# Nanobody variants against a PilZ domain protein

The target is a PilZ domain-containing protein from Nitrospirota.

Target sequence: MRLRNSPRKYVRYSASIQTDHGAGDGTLFDLSATGCRMQSNAALTPGSYLALHFEVPQAESPLAVEVSVVRWHKDNQFGIEFLRYAEGVRERVSDLIEGRETPVRSNQPVQTEPALDPVAA

Starting nanobody, numbered sequentially along the chain: QVQLQESGGGLVQAGGSLRLSCAASGYTSSIKNMGWYRQAPGKEREFVAAITPNGLTFYADSVKGRFTISRDNAKNTVYLQMNSLKPEDTAVYYCAAHVVRGGYSYDVWGQGTQVTVSS

Predicted complex (target, then binder):
């Protein structure tokens, strides 16, 4: 787990979660380029995969992480590592963490990404 | 302690196929997910594929439809079938296991196996 290799931003972003057991909600309390700390009522355990969409006040649409994994659970919070970002989201998260985030106000909302997609073997 | 050993790397022509294997040993009851990452020269290590104990799979977009991950839980072994290989797939491929203990999951990494795809 390499969350400490990236700067962290303390945040309070609403999030929606997709798991194998269904949809849920959460709140992000910190964010790095590679992960976040989140509170959620979802039934998650270390090693669970999830898709995560979180609301950033400056963005016109949620930022999507298509595959992420629970690294730890303590009290009411989960440590999450991002594994696969929707197109363009990795850069947007990096920019946000470093204070360079430019709000995406495109007239062309062309970066719609699908939900978590477990590919058939 | 969990140890991982990769095998099956090598040189293959573009369009060809290769099958990687990764065997886990040691305290294997702590392993949950297994997967593959890769690192090309001058690039950061990137996610390739993962598989859960129940067989649910995840892939990077760049390999979907060409690579298939599978696992044999009885042997604690994960496989990566790589078809339609491209020169861009050239990298060291690392096996990873998500080891779960006491409310945490940790990565254990293999030593890596070289895959080289020639034009």
């Amino acid at each position: 787990m390499r969350l400490r290799n990236s700067p962290r931003k303390y945040v309070r972003y609403s999030a929606s979660i997709q798991t194998d057991h269904g949809a849920g909600d959460g709140t992000l309390f910190d964010l790095s380029a590679t992960g976040c700390r989140m509170q959620s009522n979802a039934a998650l355990t270390p090693g669970s995969y999830l898709a995560l969409h979180f609301e950033v006040p400056q963005a016109e649409s949620p930022l999507a992480v298509e595959v992420s994994v629970v690294r730890w659970h303590k009290d009411n919070q989960f440590g999450i590592e991002f594994l696969r970002y929707a197109e363009g989201v990795r850069e947007r998260v990096s920019d946000l963490i470093e204070g360079r985030e430019t709000p995406v106000r495109s007239n062309q909302p062309v970066q719609t990404e699908p939900a978590l997609d477990p590919v058939a073997a | 302690q969990v140890q991982l050993q990769e095998s099956g790397g090598g040189l293959v022509q573009a369009g060809g196929s290769l099958r990687l294997s990764c065997a886990a040993s040691g305290y294997t009851s702590s392993i949950k997910n297994m997967g593959w990452y890769r690192q090309a020269p001058g690039k950061e290590r990137e996610f390739v594929a993962a598989i859960t104990p129940n067989g649910l799979t995840f892939y990077a977009d760049s390999v979907k439809g060409r690579f298939t991950i599978s696992r044999d839980n009885a042997k604690n072994t994960v496989y990566l079938q790589m078809n339609s290989l491209k020169p861009e797939d050239t990298a060291v491929y690392y096996c990873a296991a998500h080891v779960v203990r006491g409310g945490y999951s940790y990565d254990v990494w293999g030593q890596g196996t070289q895959v080289t795809v020639s034009s």

All structures and outcomes here are computed predictions, not laboratory measurements.

## Y59W

Is Y59W predicted to raise, lower or preserve the starting nanobody's binding? It is predicted to preserve it, and the starting design stays.

In the binder's CDR2 loop, Y59 makes a backbone hydrogen bond to target R84. Tryptophan loses this and only grazes target V67. However, binder E46 gains a salt bridge to target R84 and binder A60 settles against the same arginine, which may offset the loss.

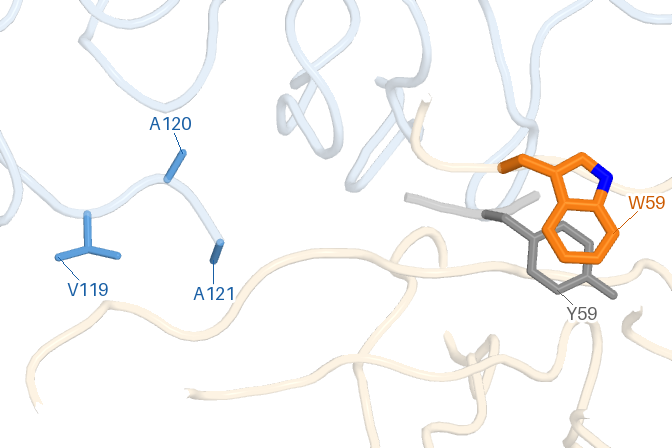
Y59W with target V119, A120 and A121, showing the old side chain in gray, the new one in orange and target residues in blue. Only one of the repeated predictions is pictured each time, with dashes for its possible hydrogen bonds; some don't hold up in repeat predictions, and the text doesn't count them.

## F58W

Would the F58W variant bind better or worse than the starting design? Better, by prediction, and it becomes the best design so far.

F58 in CDR2 rests against target Y49 and V67. Tryptophan keeps those contacts, reaches target L50 and D20, and hydrogen bonds to D20. Its larger ring, with an NH donor, seems suited to a hydrophobic patch with a polar edge. Binder E46 and A60 also gain contacts with target R84.

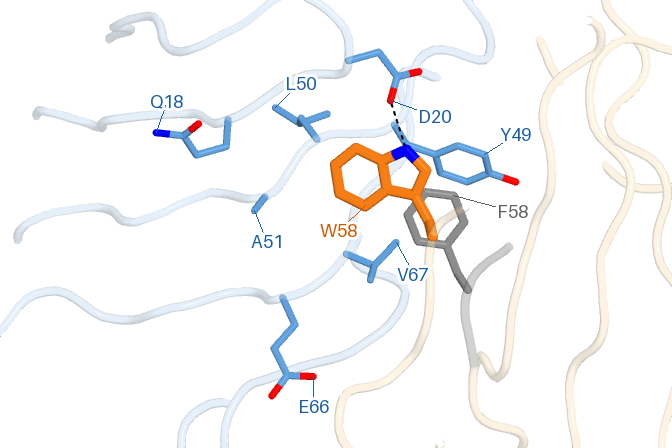
F58W with target D20, Y49, L50 and V67.

## W58I

Which is expected to bind more tightly, the W58I variant or the best design so far? The best design so far, so W58 stays.

Isoleucine still touches target Y49 and V67 but gives up D20 and L50. Hydrophobic character alone apparently cannot replace the ring's reach and hydrogen bond.

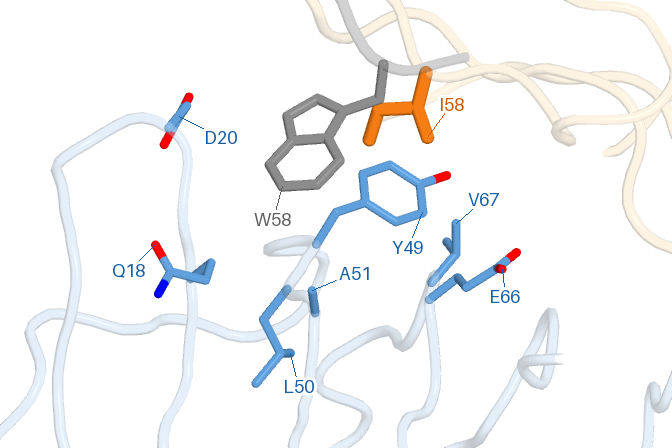
W58I with target D20, Y49, L50 and V67.

## S105E

Is predicted binding increased, decreased or unchanged by S105E? It is greatly decreased, and serine is kept.

In the binder's CDR3 loop, S105 touches target P46 and hydrogen bonds to target R71 and the backbone of target V70. The variant cannot be placed reliably, so its contacts are unknown. Glutamate may be too long for a spot where the backbones pair closely.

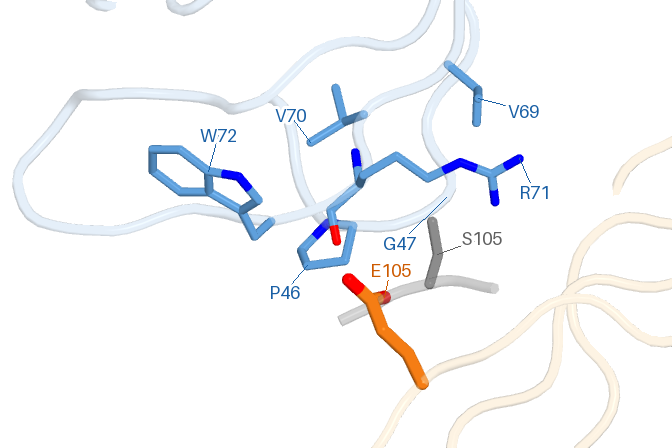
S105E laid onto the earlier design's pose, with target P46, V70 and R71.

## N33Q

Does N33Q strengthen predicted binding? No, it becomes much weaker, and the mutation is dropped.

N33 in CDR1 hydrogen bonds to the backbone of target G47 and lies against target Y49. Glutamine carries the same amide one carbon farther out, which could spoil that geometry, though no dependable structure emerges to show it.

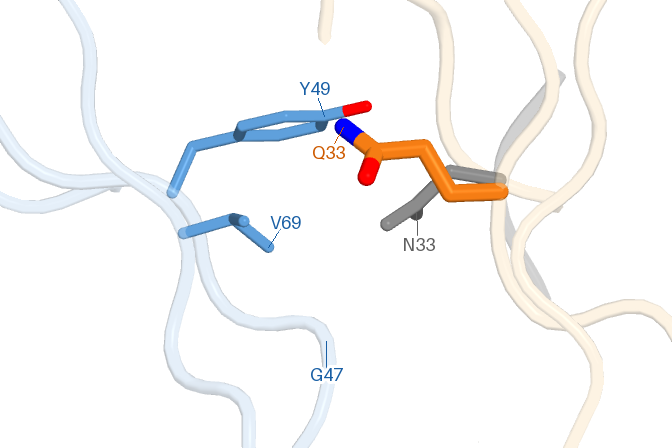
N33Q superimposed on the earlier design's pose, with target G47, Y49 and V69.

## T52L

Is T52L expected to raise, lower or preserve binding? It lowers predicted binding sharply, so threonine remains.

T52 in CDR2 also leans on target Y49. With leucine, the binder's position becomes uncertain. The larger side chain may crowd the tyrosine, or the loop may need threonine's hydroxyl to hold its shape.

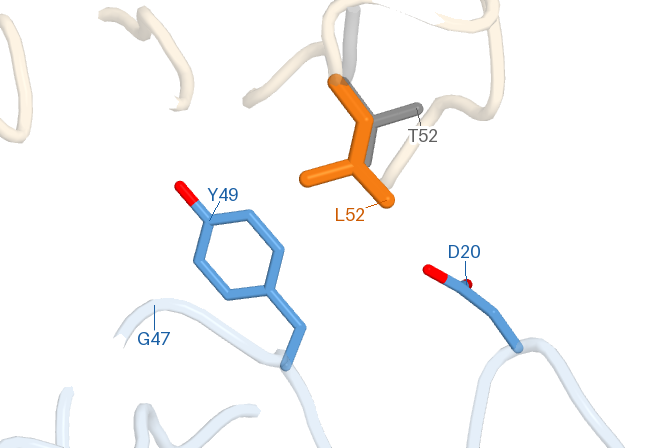
T52L laid onto the earlier design's pose, with target D20, G47 and Y49.

## W58A

Would the W58A variant bind better or worse than the best design so far? Far worse, according to the prediction, and it is set aside.

Alanine leaves only a methyl group where the binder's tryptophan spans target D20, Y49, L50 and V67. No convincing complex is found, plausibly because so much of this patch would lie uncovered.

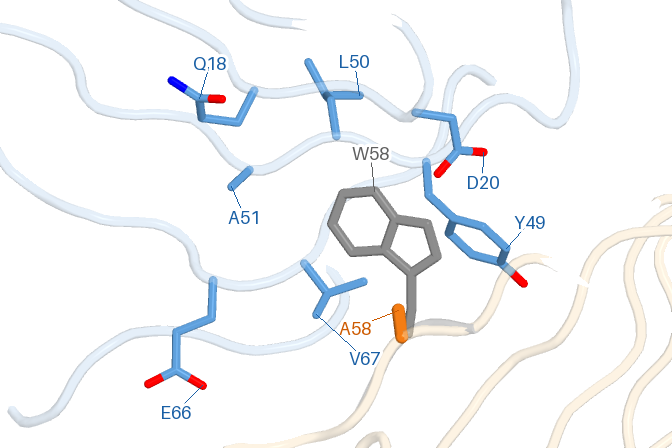
W58A overlaid on the earlier design's pose, with target D20, Y49, L50 and V67.

## G103V

Which is modelled to bind more tightly, the G103V variant or the best design so far? Neither; they look about equivalent, and glycine stays.

G103 in CDR3 only brushes target P46, R71, W72 and H73. With valine, its backbone hydrogen bonds to that of target H73, and binder W58 reaches target A51. Binder S105 loses a hydrogen bond to target R71, however, so gains and losses may cancel.

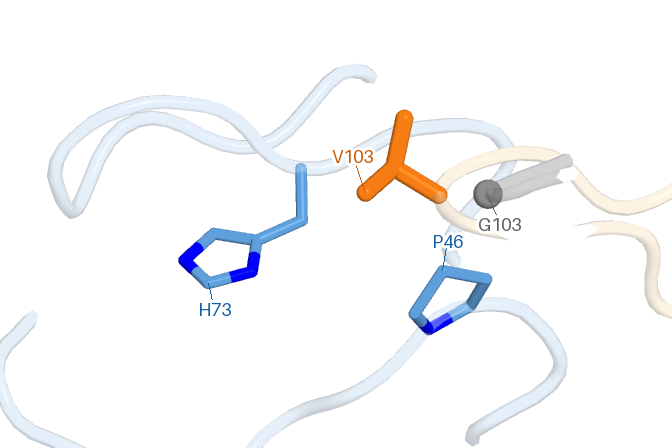
G103V with target P46 and H73.

## A50W

Does A50W leave computed binding increased, decreased or unchanged? Heavily decreased, so alanine is retained.

The small A50 side chain in CDR2 sits directly against target Y49. There is probably no room here for tryptophan, although the variant's placement is too uncertain to confirm a clash.

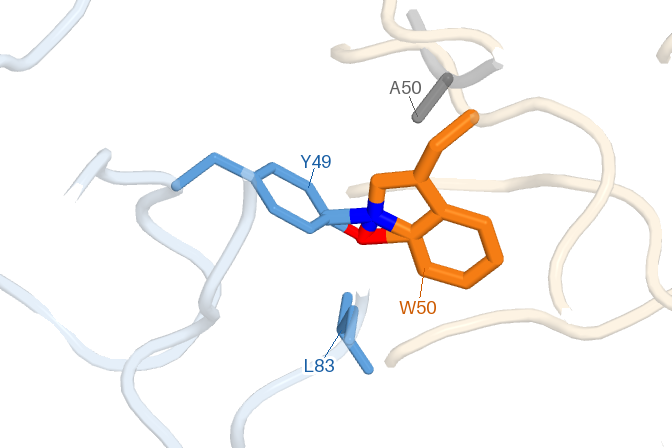
A50W with target Y49 and L83.

## V100L

Does V100L strengthen the modelled binding? No, it weakens it greatly, and valine stays.

V100 in CDR3 nestles against target P46. Leucine is also hydrophobic, yet gives no trustworthy binding arrangement. It is longer and branches farther from the backbone, suggesting that shape matters at this contact.

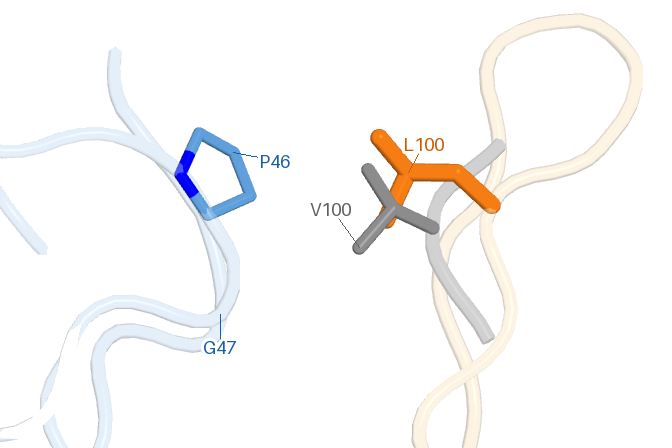
V100L laid onto the earlier design's pose, with target P46 and G47.

## S105D

Does S105D raise, lower or preserve predicted binding? It raises it, and joins F58W in the best design so far.

Aspartate keeps serine's contact with target P46 and its backbone pairing with target R71. It gives up the hydrogen bond to target V70, but packs against target G47 and R71 and forms a salt bridge with the arginine. Since glutamate fares so poorly with the same charge, the benefit seems to depend on a short side chain.

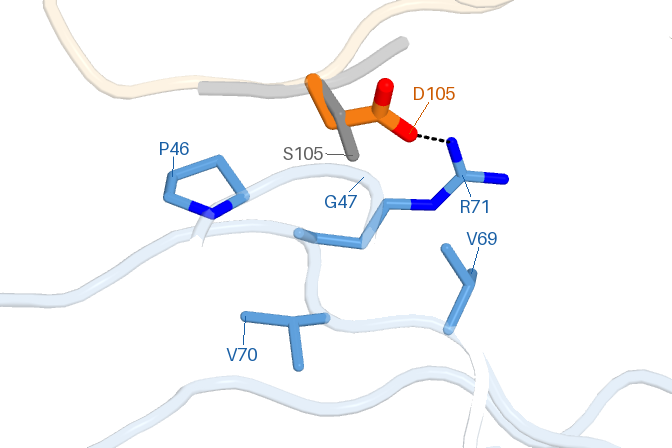
S105D with target P46, G47, V70 and R71.

## L56R

Would the L56R variant bind better or worse than the best design so far? It is predicted to bind better, and L56R is carried forward with F58W and S105D.

L56 in CDR2 touches target D20. Arginine preserves that contact and adds a hydrogen bond to the D20 backbone. A positive side chain plausibly suits this acidic spot, though no salt bridge appears. Elsewhere, binder Y104 gains contact with target P118, while binder R38 comes near the similarly charged target R84.

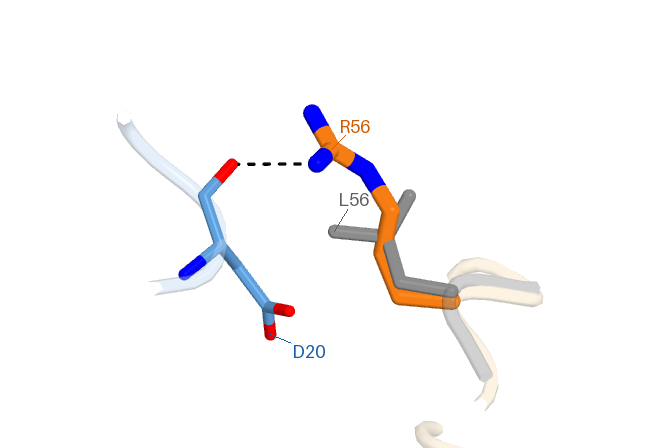
L56R with target D20.

## H98V

Which should bind more tightly by prediction, the H98V variant or the best design so far? The best design so far, by a wide margin, so histidine remains.

H98 in CDR3 both touches and hydrogen bonds to target Y49. Valine offers neither a ring nor a polar group, which may explain why the variant has no well-defined position on the target.

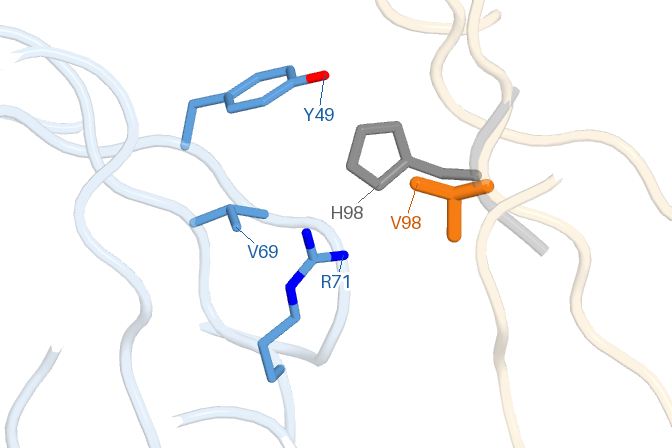
H98V superimposed on the earlier design's pose, with target Y49, V69 and R71.

## W58F

Is expected binding increased, decreased or unchanged by W58F? Decreased, and tryptophan is kept.

Returning to phenylalanine retains target Y49 and V67 but loses this position's contacts with T19, D20, L50 and A51. Salt bridges also shift: binder R56 and D61 gain them with target D20 and R84, respectively, while binder E44 and E46 lose theirs with target R90 and R84. The larger ring appears to matter even alongside S105D and L56R.

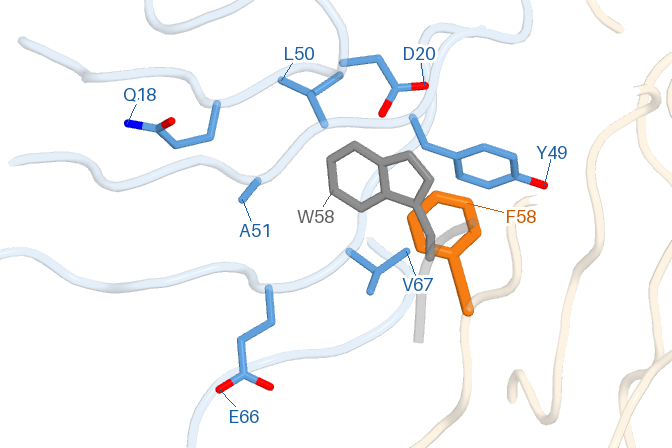
W58F with target D20, Y49, L50, A51 and V67.

## D107Y

Does D107Y strengthen computed binding? No, it becomes far weaker, so aspartate stays.

D107 in CDR3 forms a salt bridge with target R71 while lying near the negative target E81. Tyrosine yields no reliable complex. Losing the bridge, adding bulk, or both probably outweigh any relief from repulsion.

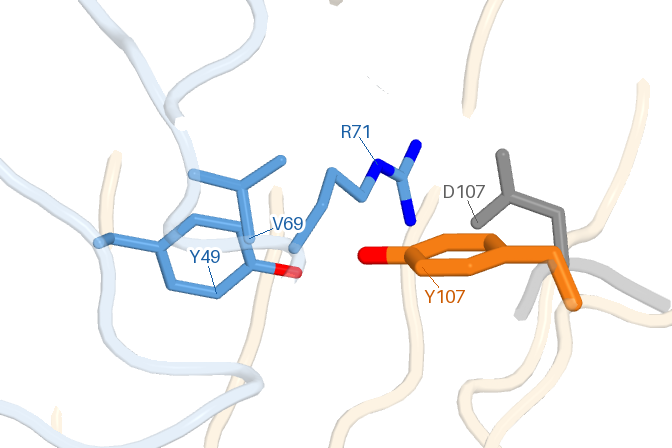
D107Y laid onto the earlier design's pose, with target Y49, V69 and R71.

## V100F

Is V100F predicted to raise, lower or preserve binding? The prediction drops steeply, and the mutation is discarded.

Phenylalanine puts a large ring where the binder's valine meets target P46, and the new contacts cannot be established. As with leucine, the likely difficulty is too much bulk for the site.

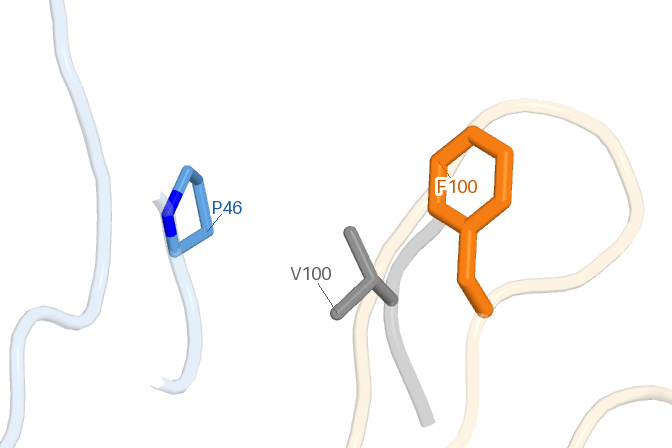
V100F overlaid on the earlier design's pose, with target P46.

## G103L

Would the G103L variant bind better or worse than the best design so far? Worse, as modelled, so glycine remains.

Where the binder's glycine makes only glancing contact, leucine gains a backbone hydrogen bond to target H73, as valine does. Meanwhile, binder D105 loses a backbone hydrogen bond to target R71. This trade seems costlier than valine's, but the two mutations sit in different designs, so size may not be the only cause.

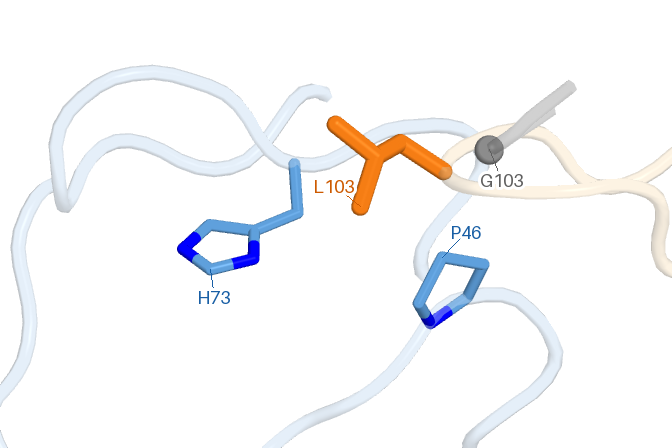
G103L with target P46 and H73.

## W58M

Which is predicted to bind more tightly, the W58M variant or the best design so far? The best design so far is well ahead, and W58 stays.

Methionine is hydrophobic but flexible, and the variant finds no clear docking position. It presumably cannot reproduce tryptophan's broad contact around target Y49, L50 and V67, and it lacks a side-chain donor for target D20.

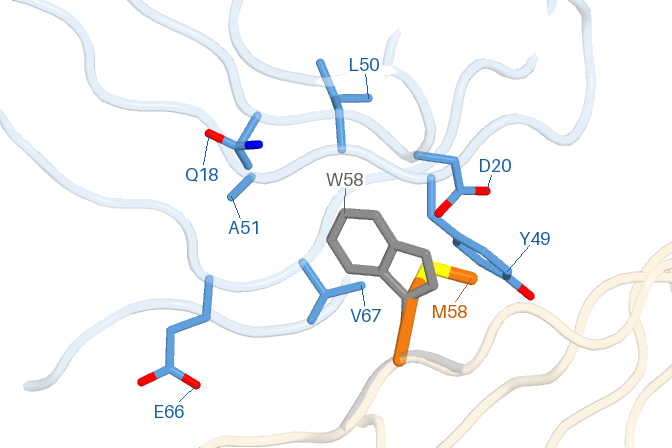
W58M laid onto the earlier design's pose, with target D20, Y49, L50 and V67.

## L56R/F58W/S105D

The best design overall is L56R/F58W/S105D. It is predicted to bind far better than the start, with a confidently modelled interface.

Final sequence: QVQLQESGGGLVQAGGSLRLSCAASGYTSSIKNMGWYRQAPGKEREFVAAITPNGRTWYADSVKGRFTISRDNAKNTVYLQMNSLKPEDTAVYYCAAHVVRGGYDYDVWGQGTQVTVSS

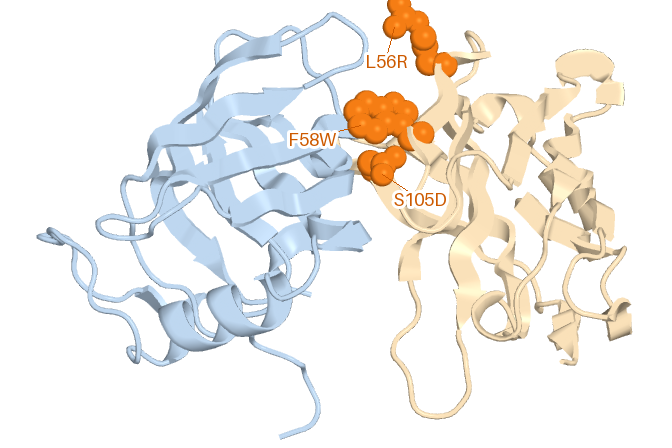
The final complex, with the target in pale blue, the binder in pale orange and the L56R/F58W/S105D side chains as orange spheres.

The predictions favor a binder that surrounds target Y49 with N33, A50, T52, W58 and H98. That means a short amide at 33, small side chains at 50 and 52, and hydrogen-bonding rings at 58 and 98. Binder W58 extends this patch to target D20, where arginine at binder position 56 is preferred to leucine.

In CDR3, they favor compact V100 against target P46, and short acidic side chains at 105 and 107 to pair with target R71. Enlarging binder positions 59 or 103 brings no predicted gain. The changes to avoid are longer or bulkier side chains at 33, 50, 52 and 100, glutamate at 105, and loss of the W58 ring, the H98 ring or the D107 carboxylate.